Target, an HTH merR-type domain-containing protein from Holzapfeliella floricola (possibly one domain of it): MDEIKQRKSQPLLKISIVMELTGLTARQIRYYEDQKLINVYRTKGKQRLYSLNQVDILLIIKQHLSDGFNIEDIRAYFDSQKRQKKAVNDKQARRLLFDEMMNNSPFGSSNQHY

Starting binder, a 126-residue nanobody: EVQLVESGGGLVQAGDSLRLSCTASGRTSFILFMAWFRQAPGKEREFVSVIRTVTGLADYADSVRGRFSISADSAKNTVYLQMNSLKPEDTAVYYCAVKLIDIDNDGFSEDSIDHWGQGTQVTVSS

Predicted complex (target, then binder):
């Protein structure tokens, strides 16, 4: 794992740097946070910190809006992604539970103790 | 949905160069990373290179650093892998991969890939 890649996911950037990198105003960045389009780390003093990966996300959002899409379209995409991940995780959890039940059943196919 | 089409694979001799391309189509405006992975016969699939679509910043596996170069043409939704000084151990099926933005998991890993291409064969003879 490249150390530089790990640093890009760490929340190290203050909002003033994010504004410079994205060309967005603080009001726009805070609005996107309020719309659940980014998750922002806060220090104990409640200062917002951003990762380089979140700067990339903000730039993608900015480009998408300038192409004529609206906030609702972007939020619908994120909501769809969350549903797909939850469905996969629920299927995996049900599969593990089913396999455990079959392996522990006295009527299981691989029982050697009868 | 995003669809990926690789091209540019083939049979070459050691020391030769080859250029792969991968074009994304469909809902491409949410792509965060485009990447190349490879799988040699009898081995697990391994990371080769990645590029951030917005900034163009790239990274490489140690085994290819200095020989391979990744680049992107964002207007065409296309990523290229320039492979120089090819060795027999570079023989593999090369897969294009895409990670979409995900506000809960913005890191890059093989497990975080959202879409894979079908692969293109690269064979390097000695």
């Amino acid at each position: 794992m490249d150390e530089i890649k790990q640093r890009k996911s760490q929340p190290l950037l203050k909002i003033s740097i994010v504004m410079e990198l994205t060309g967005l105003t603080a009001r726009q960045i805070r609005y996107y946070e309020d719309q659940k389009l980014i998750n922002v780390y806060r220090t104990k003093g409640k200062q917002r910190l951003y990762s380089l990966n979140q700067v990339d996300i903000l730039l993608i959002i900015k480009q998408h809006l300038s192409d004529g899409f609206n906030i609702e379209d972007i939020r619908a995409y994120f909501d769809s992604q969350k549903r797909q991940k939850k469905a996969v995780n629920d299927k995996q959890a049900r599969r593990l539970l089913f396999d455990e039940m079959m392996n522990n059943s006295p009527f299981g196919s691989s029982n050697q103790h009868y | 949905e995003v669809q990926l089409v690789e091209s540019g694979g083939g049979l070459v001799q050691a020391g030769d160069s080859l250029r792969l391309s991968c074009t994304a189509s469909g809902r491409t405006s949410f792509i965060l990373f485009m990447a190349w992975f490879r799988q040699a016969p009898g081995k697990e699939r391994e990371f080769v290179s990645v590029i951030r679509t917005v900034t163009g910043l790239a990274d490489y596996a140690d085994s290819v650093r200095g020989r391979f170069s990744i680049s992107a043409d964002s207007a065409k939704n296309t990523v290229y892998l320039q492979m120089n000084s090819l060795k027999p151990e570079d023989t593999a099926v090369y897969y294009c991969a895409v990670k979409l933005i995900d506000i809960d998991n913005d890191g890059f890993s093989e497990d975080s890939i959202d879409h894979w291409g079908q692969g293109t064969q690269v064979t390097v003879s000695s």

The site is mostly helical. It includes the target's Leu52 to His64 and Ile74 to Lys85 stretches, a loop around Leu37 and Asn39, and part of the N-terminus. Numbering runs sequentially along each chain, not by an antibody scheme. Every structure and outcome here is computed, with nothing measured at the bench. The starting design, which has no reliable pose on the target, is the first running best.

## Variant 1

F30M/D114Y gives a predicted loss. Methionine replaces an aromatic ring in CDR1, and tyrosine replaces an acid in CDR3. Neither design settles into a trustworthy pose, so contacts cannot explain the difference.

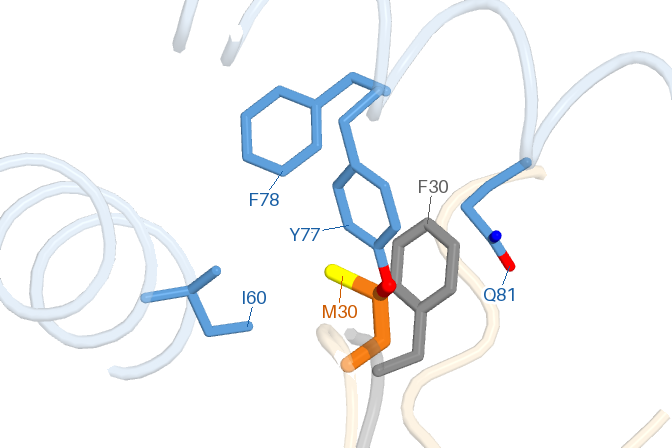
F30M near target Ile60, Tyr77, Phe78 and Gln81, with the old side chain gray, the new one orange and target residues blue. Throughout, dashed lines are the polar contacts of just the one model drawn; the text goes by what most predictions agree on, which may be fewer bonds.

## Variant 2

For D59S/D104Y, the predicted effect is negative. The substitutions remove one acid from CDR2 and another from CDR3. The pose remains uncertain, leaving no basis for a structural explanation.

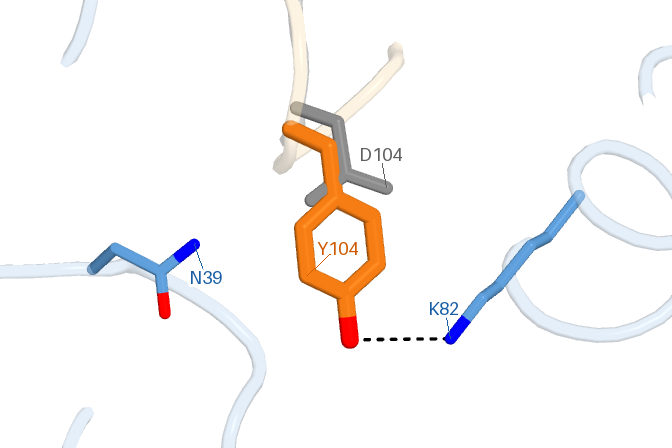
D104Y beside target Asn39 and Lys82.

## Variant 3

F30W/G107E brings a large predicted gain and becomes the running best. A defined pose appears, with Trp30 in CDR1 lying against target His64, Phe69, Ile74, Tyr77 and Phe78. Glu107 in CDR3 only grazes target Ser9 and Asn53. The broad indole ring plausibly anchors the binder on this largely aromatic patch, though the two substitutions are not tested apart.

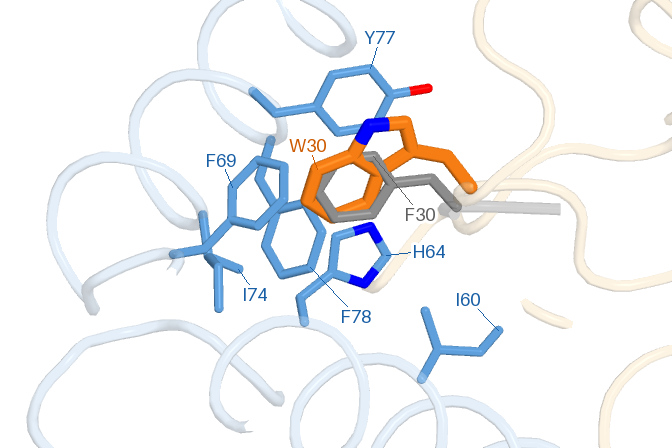
F30W among target Ile60, His64, Phe69, Ile74, Tyr77 and Phe78.

## Variant 4

L100S/D102W produces a large predicted loss. In CDR3, Asp102 gives up its salt bridge to target Lys85, and Trp102 instead rests against target Phe78, Gln81, Lys82 and Lys85. Position 100 stays marginal. Binder Asp104 also loses its bridge to target Lys82, and Trp30 loses target Phe78. Added bulk seems a poor exchange for charge pairing beside these lysines.

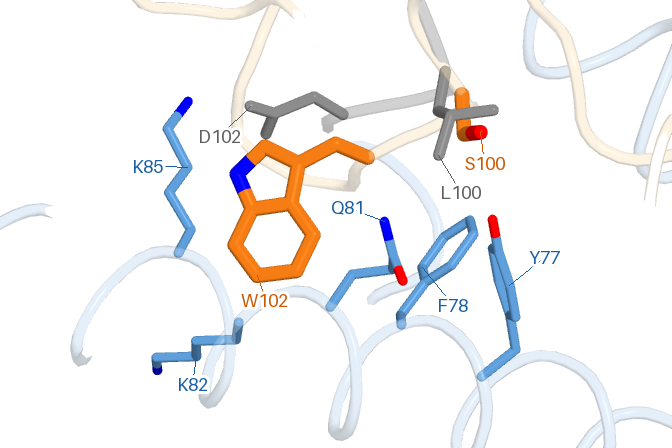
D102W and L100S near target Tyr77, Phe78, Gln81, Lys82 and Lys85.

## Variant 5

With L32G/V54I/T55L the predicted effect is positive, and all three substitutions enter the running best. In CDR2, Ile54 keeps valine's contacts with target Leu59 and Ile60 and adds Asp56. Leu55 packs against target Val55 and Leu59, where threonine made only glancing contact. Gly32 in CDR1 drops leucine's contact with target Asp56.

The pose shifts, bringing binder Ile101 onto target Asp56 and Ile103 onto target Ile57. Fuller coverage of the helix's hydrophobic side chains is a likely benefit, but credit belongs to the set.

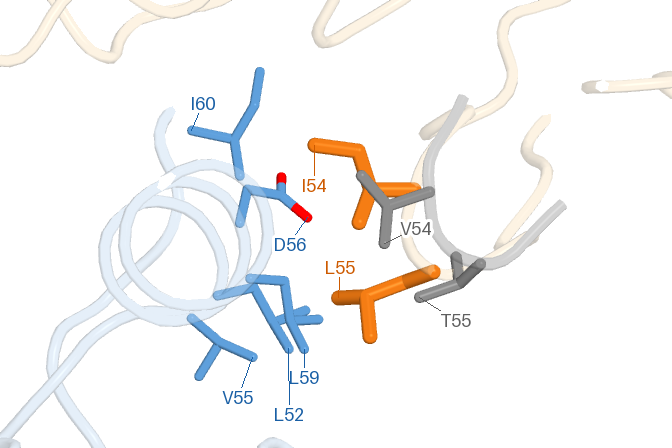
V54I and T55L along target Leu52, Val55, Asp56, Leu59 and Ile60.

## Variant 6

R27K/L55N/L100V results in a predicted loss. Lys27 in CDR1 lacks arginine's contact with target Tyr77, Asn55 leaves target Val55 and Leu59, and Val100 remains peripheral. The binder shifts, with Trp30 trading target Phe78 for Phe69. A polar amide at 55 is probably a poor partner for two aliphatic side chains.

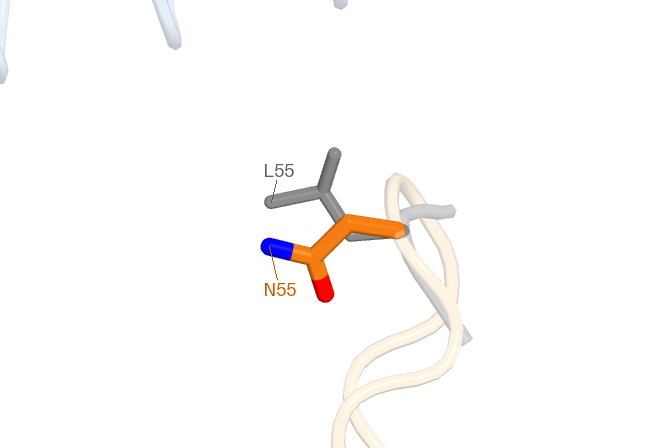
L55N, with the old binder overlaid on the new pose and no target residue near enough to draw.

## Variant 7

The predicted effect of R27M/D102Q is negative. Met27 makes no lasting contact. Gln102 lies against target Lys85 and forms a backbone hydrogen bond to target Asn53, but cannot form aspartate's salt bridge. Hydrogen bonds from binder Arg52 to target Asn53 and from Ile103 to target Asn39 also disappear. As in variant 4, position 102 appears to need its charge.

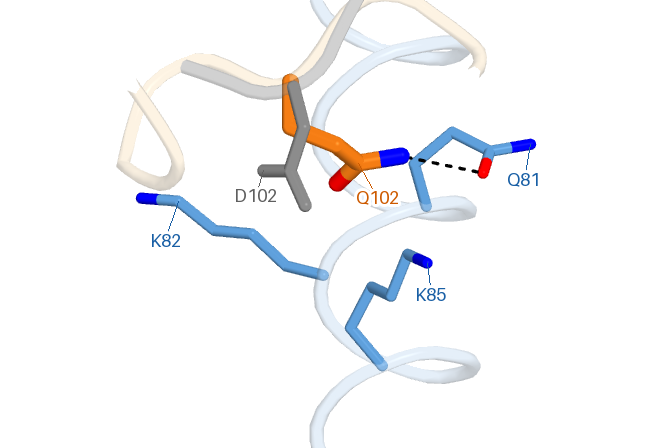
D102Q beside target Gln81, Lys82 and Lys85.

## Variant 8

D59S/I103D/D104N leads to a predicted loss. Ser59 loses the salt bridge to target Arg7, and Asn104 loses the one to target Lys82. Asp103 picks up Lys82 and still touches target Phe78, but forfeits isoleucine's packing with target Leu37 and Ile57 and its backbone hydrogen bond to Asn39. Moving the acid one position along may preserve a charge pair at the expense of a hydrophobic contact.

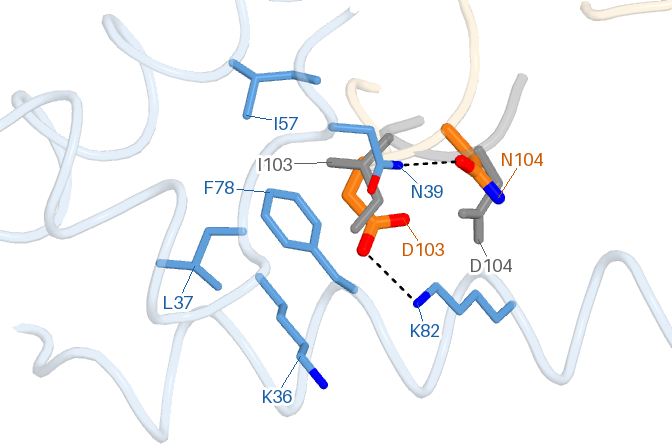
I103D and D104N near target Leu37, Asn39, Ile57, Phe78 and Lys82.

## Variant 9

D104Q/S109Q carries a large predicted loss. Gln104 merely brushes target Lys82 and Lys85, and Gln109 in CDR3 loses serine's faint contact with target Ile4 and Gln6. As the pose moves, Trp30 leaves target Phe78 and binder Arg52 leaves target Leu52. The missing Asp104 salt bridge is the likelier cause, since Ser109 was hardly engaged.

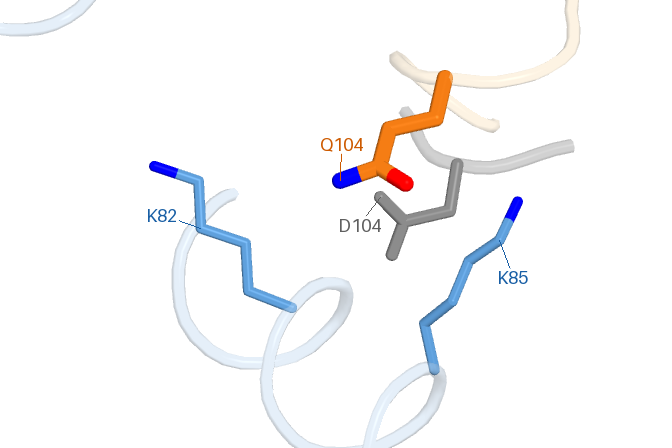
D104Q near target Lys82 and Lys85, with the old binder overlaid on the new pose.

## Variant 10

For I54L/L55S/L57G, the predicted effect is strongly negative. The binder adopts a different pose, with Leu54 against target Gln63 instead of Asp56, Leu59 and Ile60. Ser55 no longer reaches target Val55 or Leu59, nor Gly57 target Leu52. Stripping two leucines from CDR2 probably removes much of its hydrophobic grip on the helix.

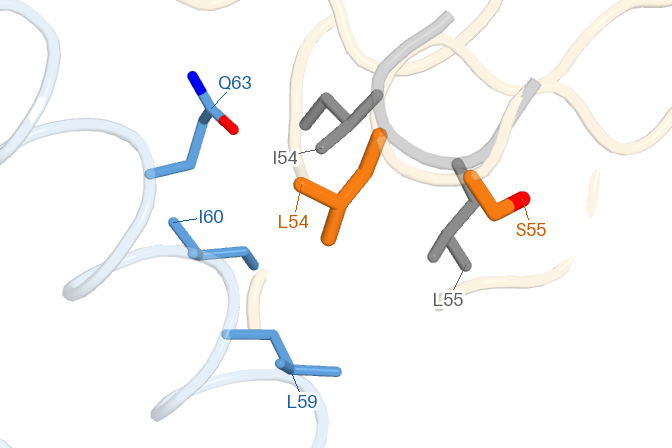
I54L and L55S near target Leu59, Ile60 and Gln63, with the old binder overlaid on the new pose.

## Variant 11

D59Q/D104S/E110D yields a large predicted loss. Two salt bridges go: Gln59 exchanges target Arg7 for a faint touch of Gln10, and Ser104 no longer pairs with target Lys82. CDR3 position 110 has no stable contact either way. The pose shifts and Trp30 again loses target Phe78, suggesting that the charge pairs help hold the whole binder in register.

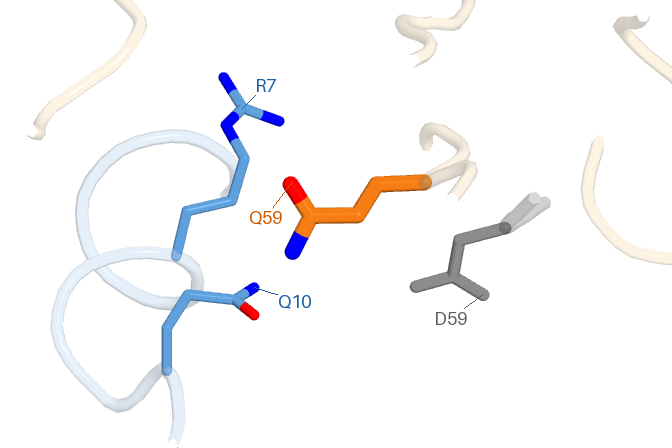
D59Q beside target Arg7 and Gln10.

## Variant 12

R27A/I54L is neutral in the prediction, so the running best is unchanged. Ala27 loses target Tyr77, while Leu54 keeps isoleucine's contacts with target Asp56, Leu59 and Ile60. Unless the effects cancel, Arg27 is dispensable and position 54 accepts either isomer. That points toward the other substitutions as the causes in variants 6, 7 and 10.

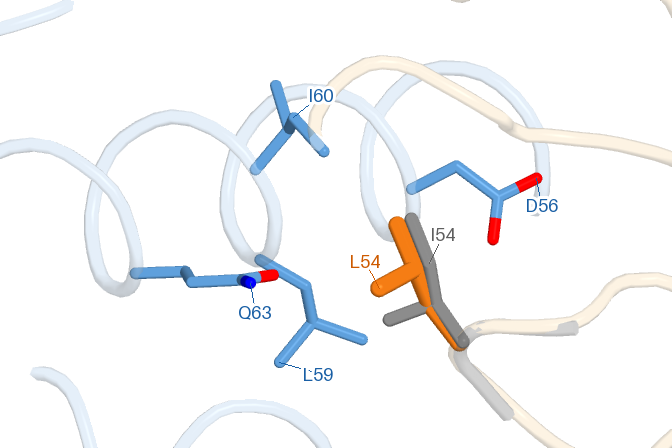
I54L beside target Asp56, Leu59, Ile60 and Gln63.

## Variant 13

T53W/I101V gives a predicted gain, and the running best takes both substitutions. CDR2 position 53 has no persistent target contact before or after. In CDR3, Val101 retains packing with target Ile57, Ile60 and Phe78 and the backbone hydrogen bond to Gln81, but releases Asp56. Binder Ile54 also leaves target Asp56, and Ile103 leaves target Ile57. Less nonpolar crowding of the target's acid might help, but the contacts do not clearly explain the gain.

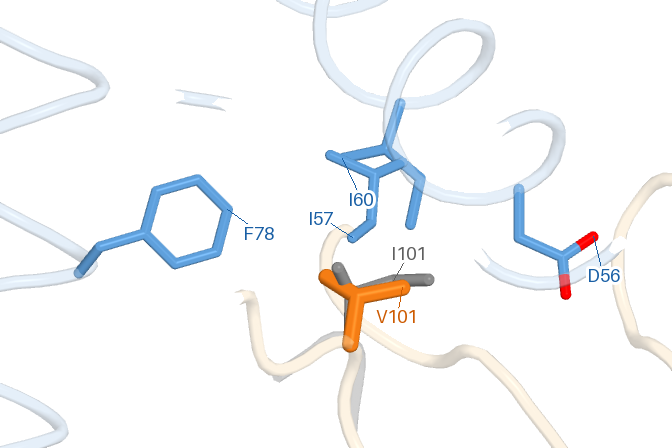
I101V among target Asp56, Ile57, Ile60 and Phe78.

## Variant 14

With R52Q/D104E/E110N, the predicted effect is strongly negative. Arg52 in CDR2 packs against target Leu52, hydrogen-bonds to Asn53 and forms a salt bridge with Asp56, whereas Gln52 only skims Asp56. Glu104 touches target Lys82 without bridging to it, Asn110 stays unengaged, and the pose shifts. Either lost bridge could matter, and keeping the charge at 104 does not ensure the pairing.

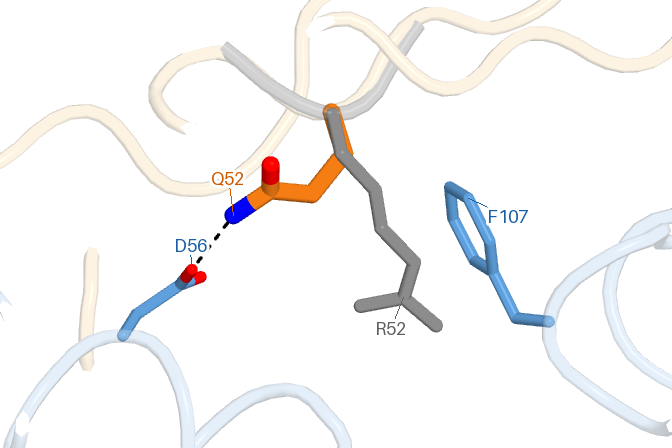
R52Q near target Asp56 and Phe107, with the old binder overlaid on the new pose.

## Variant 15

I31L/R52K shows a large predicted loss. Lys52 preserves the bridge to target Asp56 but loses target Leu52 and Asn53. Leu31 in CDR1 gives up a slight contact with target Ile60, and the shifted pose takes Ile54 off target Leu59. Charge alone seems insufficient at 52, where arginine's flat guanidinium can serve several partners, although I31L may contribute.

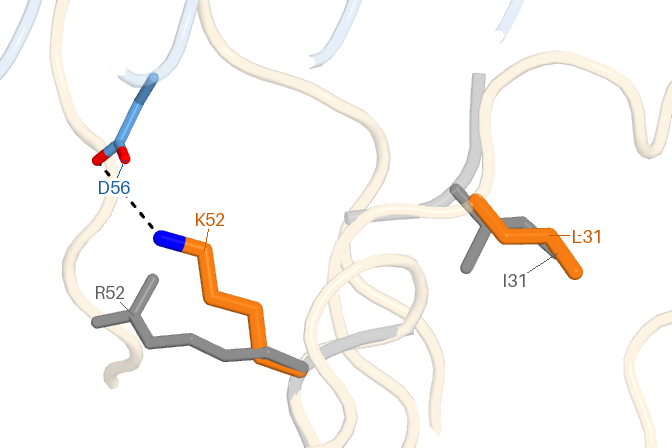
R52K and I31L near target Asp56, with the old binder overlaid on the new pose.

## Variant 16

W30M/D59W/L100A ends in a predicted loss. Met30 keeps target Ile60, Ile74 and Tyr77 but misses His64 and Phe78. Position 59, already disengaged in this running best, stays so, and position 100 remains marginal. Binder Ser29 loses its hydrogen bond to target His64, and Asp104 its bridge to target Lys82. A slender methionine probably covers too little of the aromatic patch.

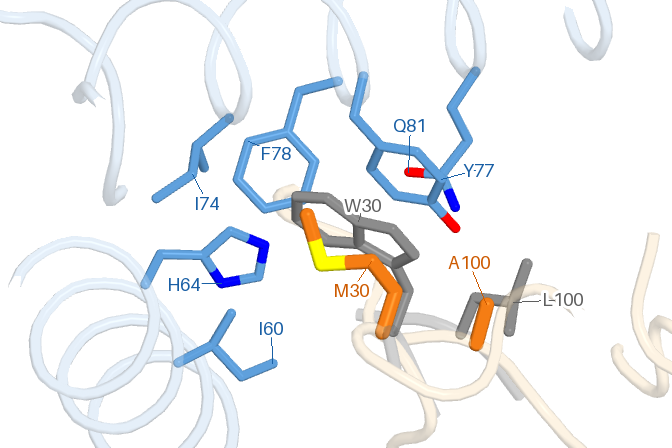
W30M and L100A near target Ile60, His64, Ile74, Tyr77, Phe78 and Gln81.

## Variant 17

The predicted effect of L55I/L100Y/D104R is strongly negative. Ile55 makes only light contacts where leucine packed against target Val55 and Leu59, and Tyr100 stays peripheral despite its size. Arg104 replaces a salt bridge with a positive charge next to target Lys82, and the pose shifts. Repulsion and the poorer fit of a beta-branched residue at 55 are both plausible causes.

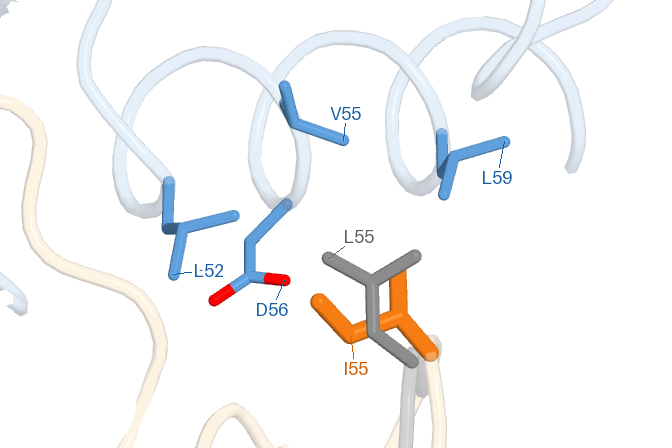
L55I beside target Leu52, Val55, Asp56 and Leu59.

## Variant 18

W30F/D106I produces a large predicted loss. Phe30 reaches target Ile60, His64 and Tyr77 but not Ile74 or Phe78. In CDR3, Ile106 touches target Asn53 and Ile57 but lacks the backbone hydrogen bond that Asp106 made to Asn53. The pose shifts, breaking the links from Ser29 to target His64 and from Asp104 to target Lys82. The smaller ring likely underfills the patch, though D106I may share responsibility.

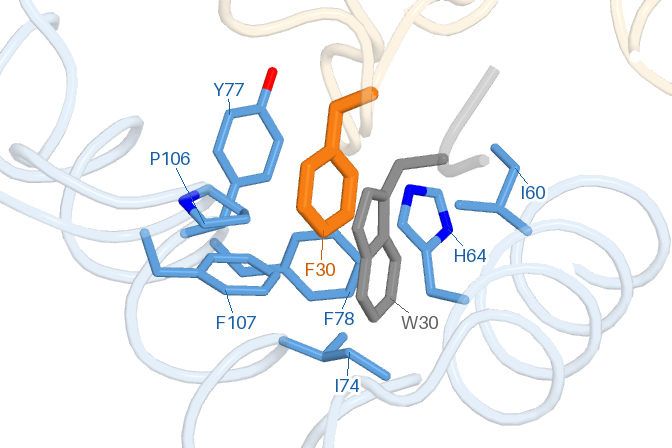
W30F among target Ile60, His64, Ile74, Tyr77 and Phe78.

## The overall best

Variant 13 is the overall best, combining F30W/L32G/T53W/V54I/T55L/I101V/G107E. It shows a large predicted gain over the start and has a confidently modelled interface.

Final sequence: EVQLVESGGGLVQAGDSLRLSCTASGRTSWIGFMAWFRQAPGKEREFVSVIRWILGLADYADSVRGRFSISADSAKNTVYLQMNSLKPEDTAVYYCAVKLVDIDNDEFSEDSIDHWGQGTQVTVSS

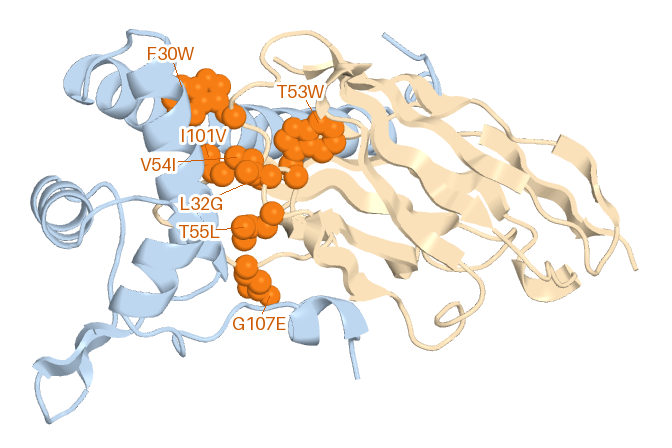
The final complex, with the target pale blue, the binder pale orange and side chains that differ from the start as orange spheres.

## What this target wants

The predictions favor a hydrophobic center bordered by specific charge pairs, though every variant changes several positions, so individual roles are inferred. Tryptophan at binder position 30 spans target Ile60, His64, Ile74, Tyr77 and Phe78, supported by a hydrogen bond from Ser29 to His64. CDR2 suits isoleucine or leucine at 54 and leucine at 55 and 57, covering target Leu52, Val55, Leu59 and Ile60. In CDR3, aliphatic Val101 and Ile103 flank target Phe78 and make backbone hydrogen bonds to target Gln81 and Asn39.

Among polar contacts, the models favor arginine at 52 for target Asn53 and Asp56, and aspartate at 102 and 104 for target Lys85 and Lys82. Binder Asp114 also pairs with Lys85, and Asp106 hydrogen-bonds to Asn53.

The predictions disfavor smaller side chains at 30, polar ones at 55 or 103, and neutralizing or reversing the CDR3 acids that face the lysines. Even conservative swaps, such as lysine at 52 or glutamate at 104, lose contacts and accompany large predicted losses.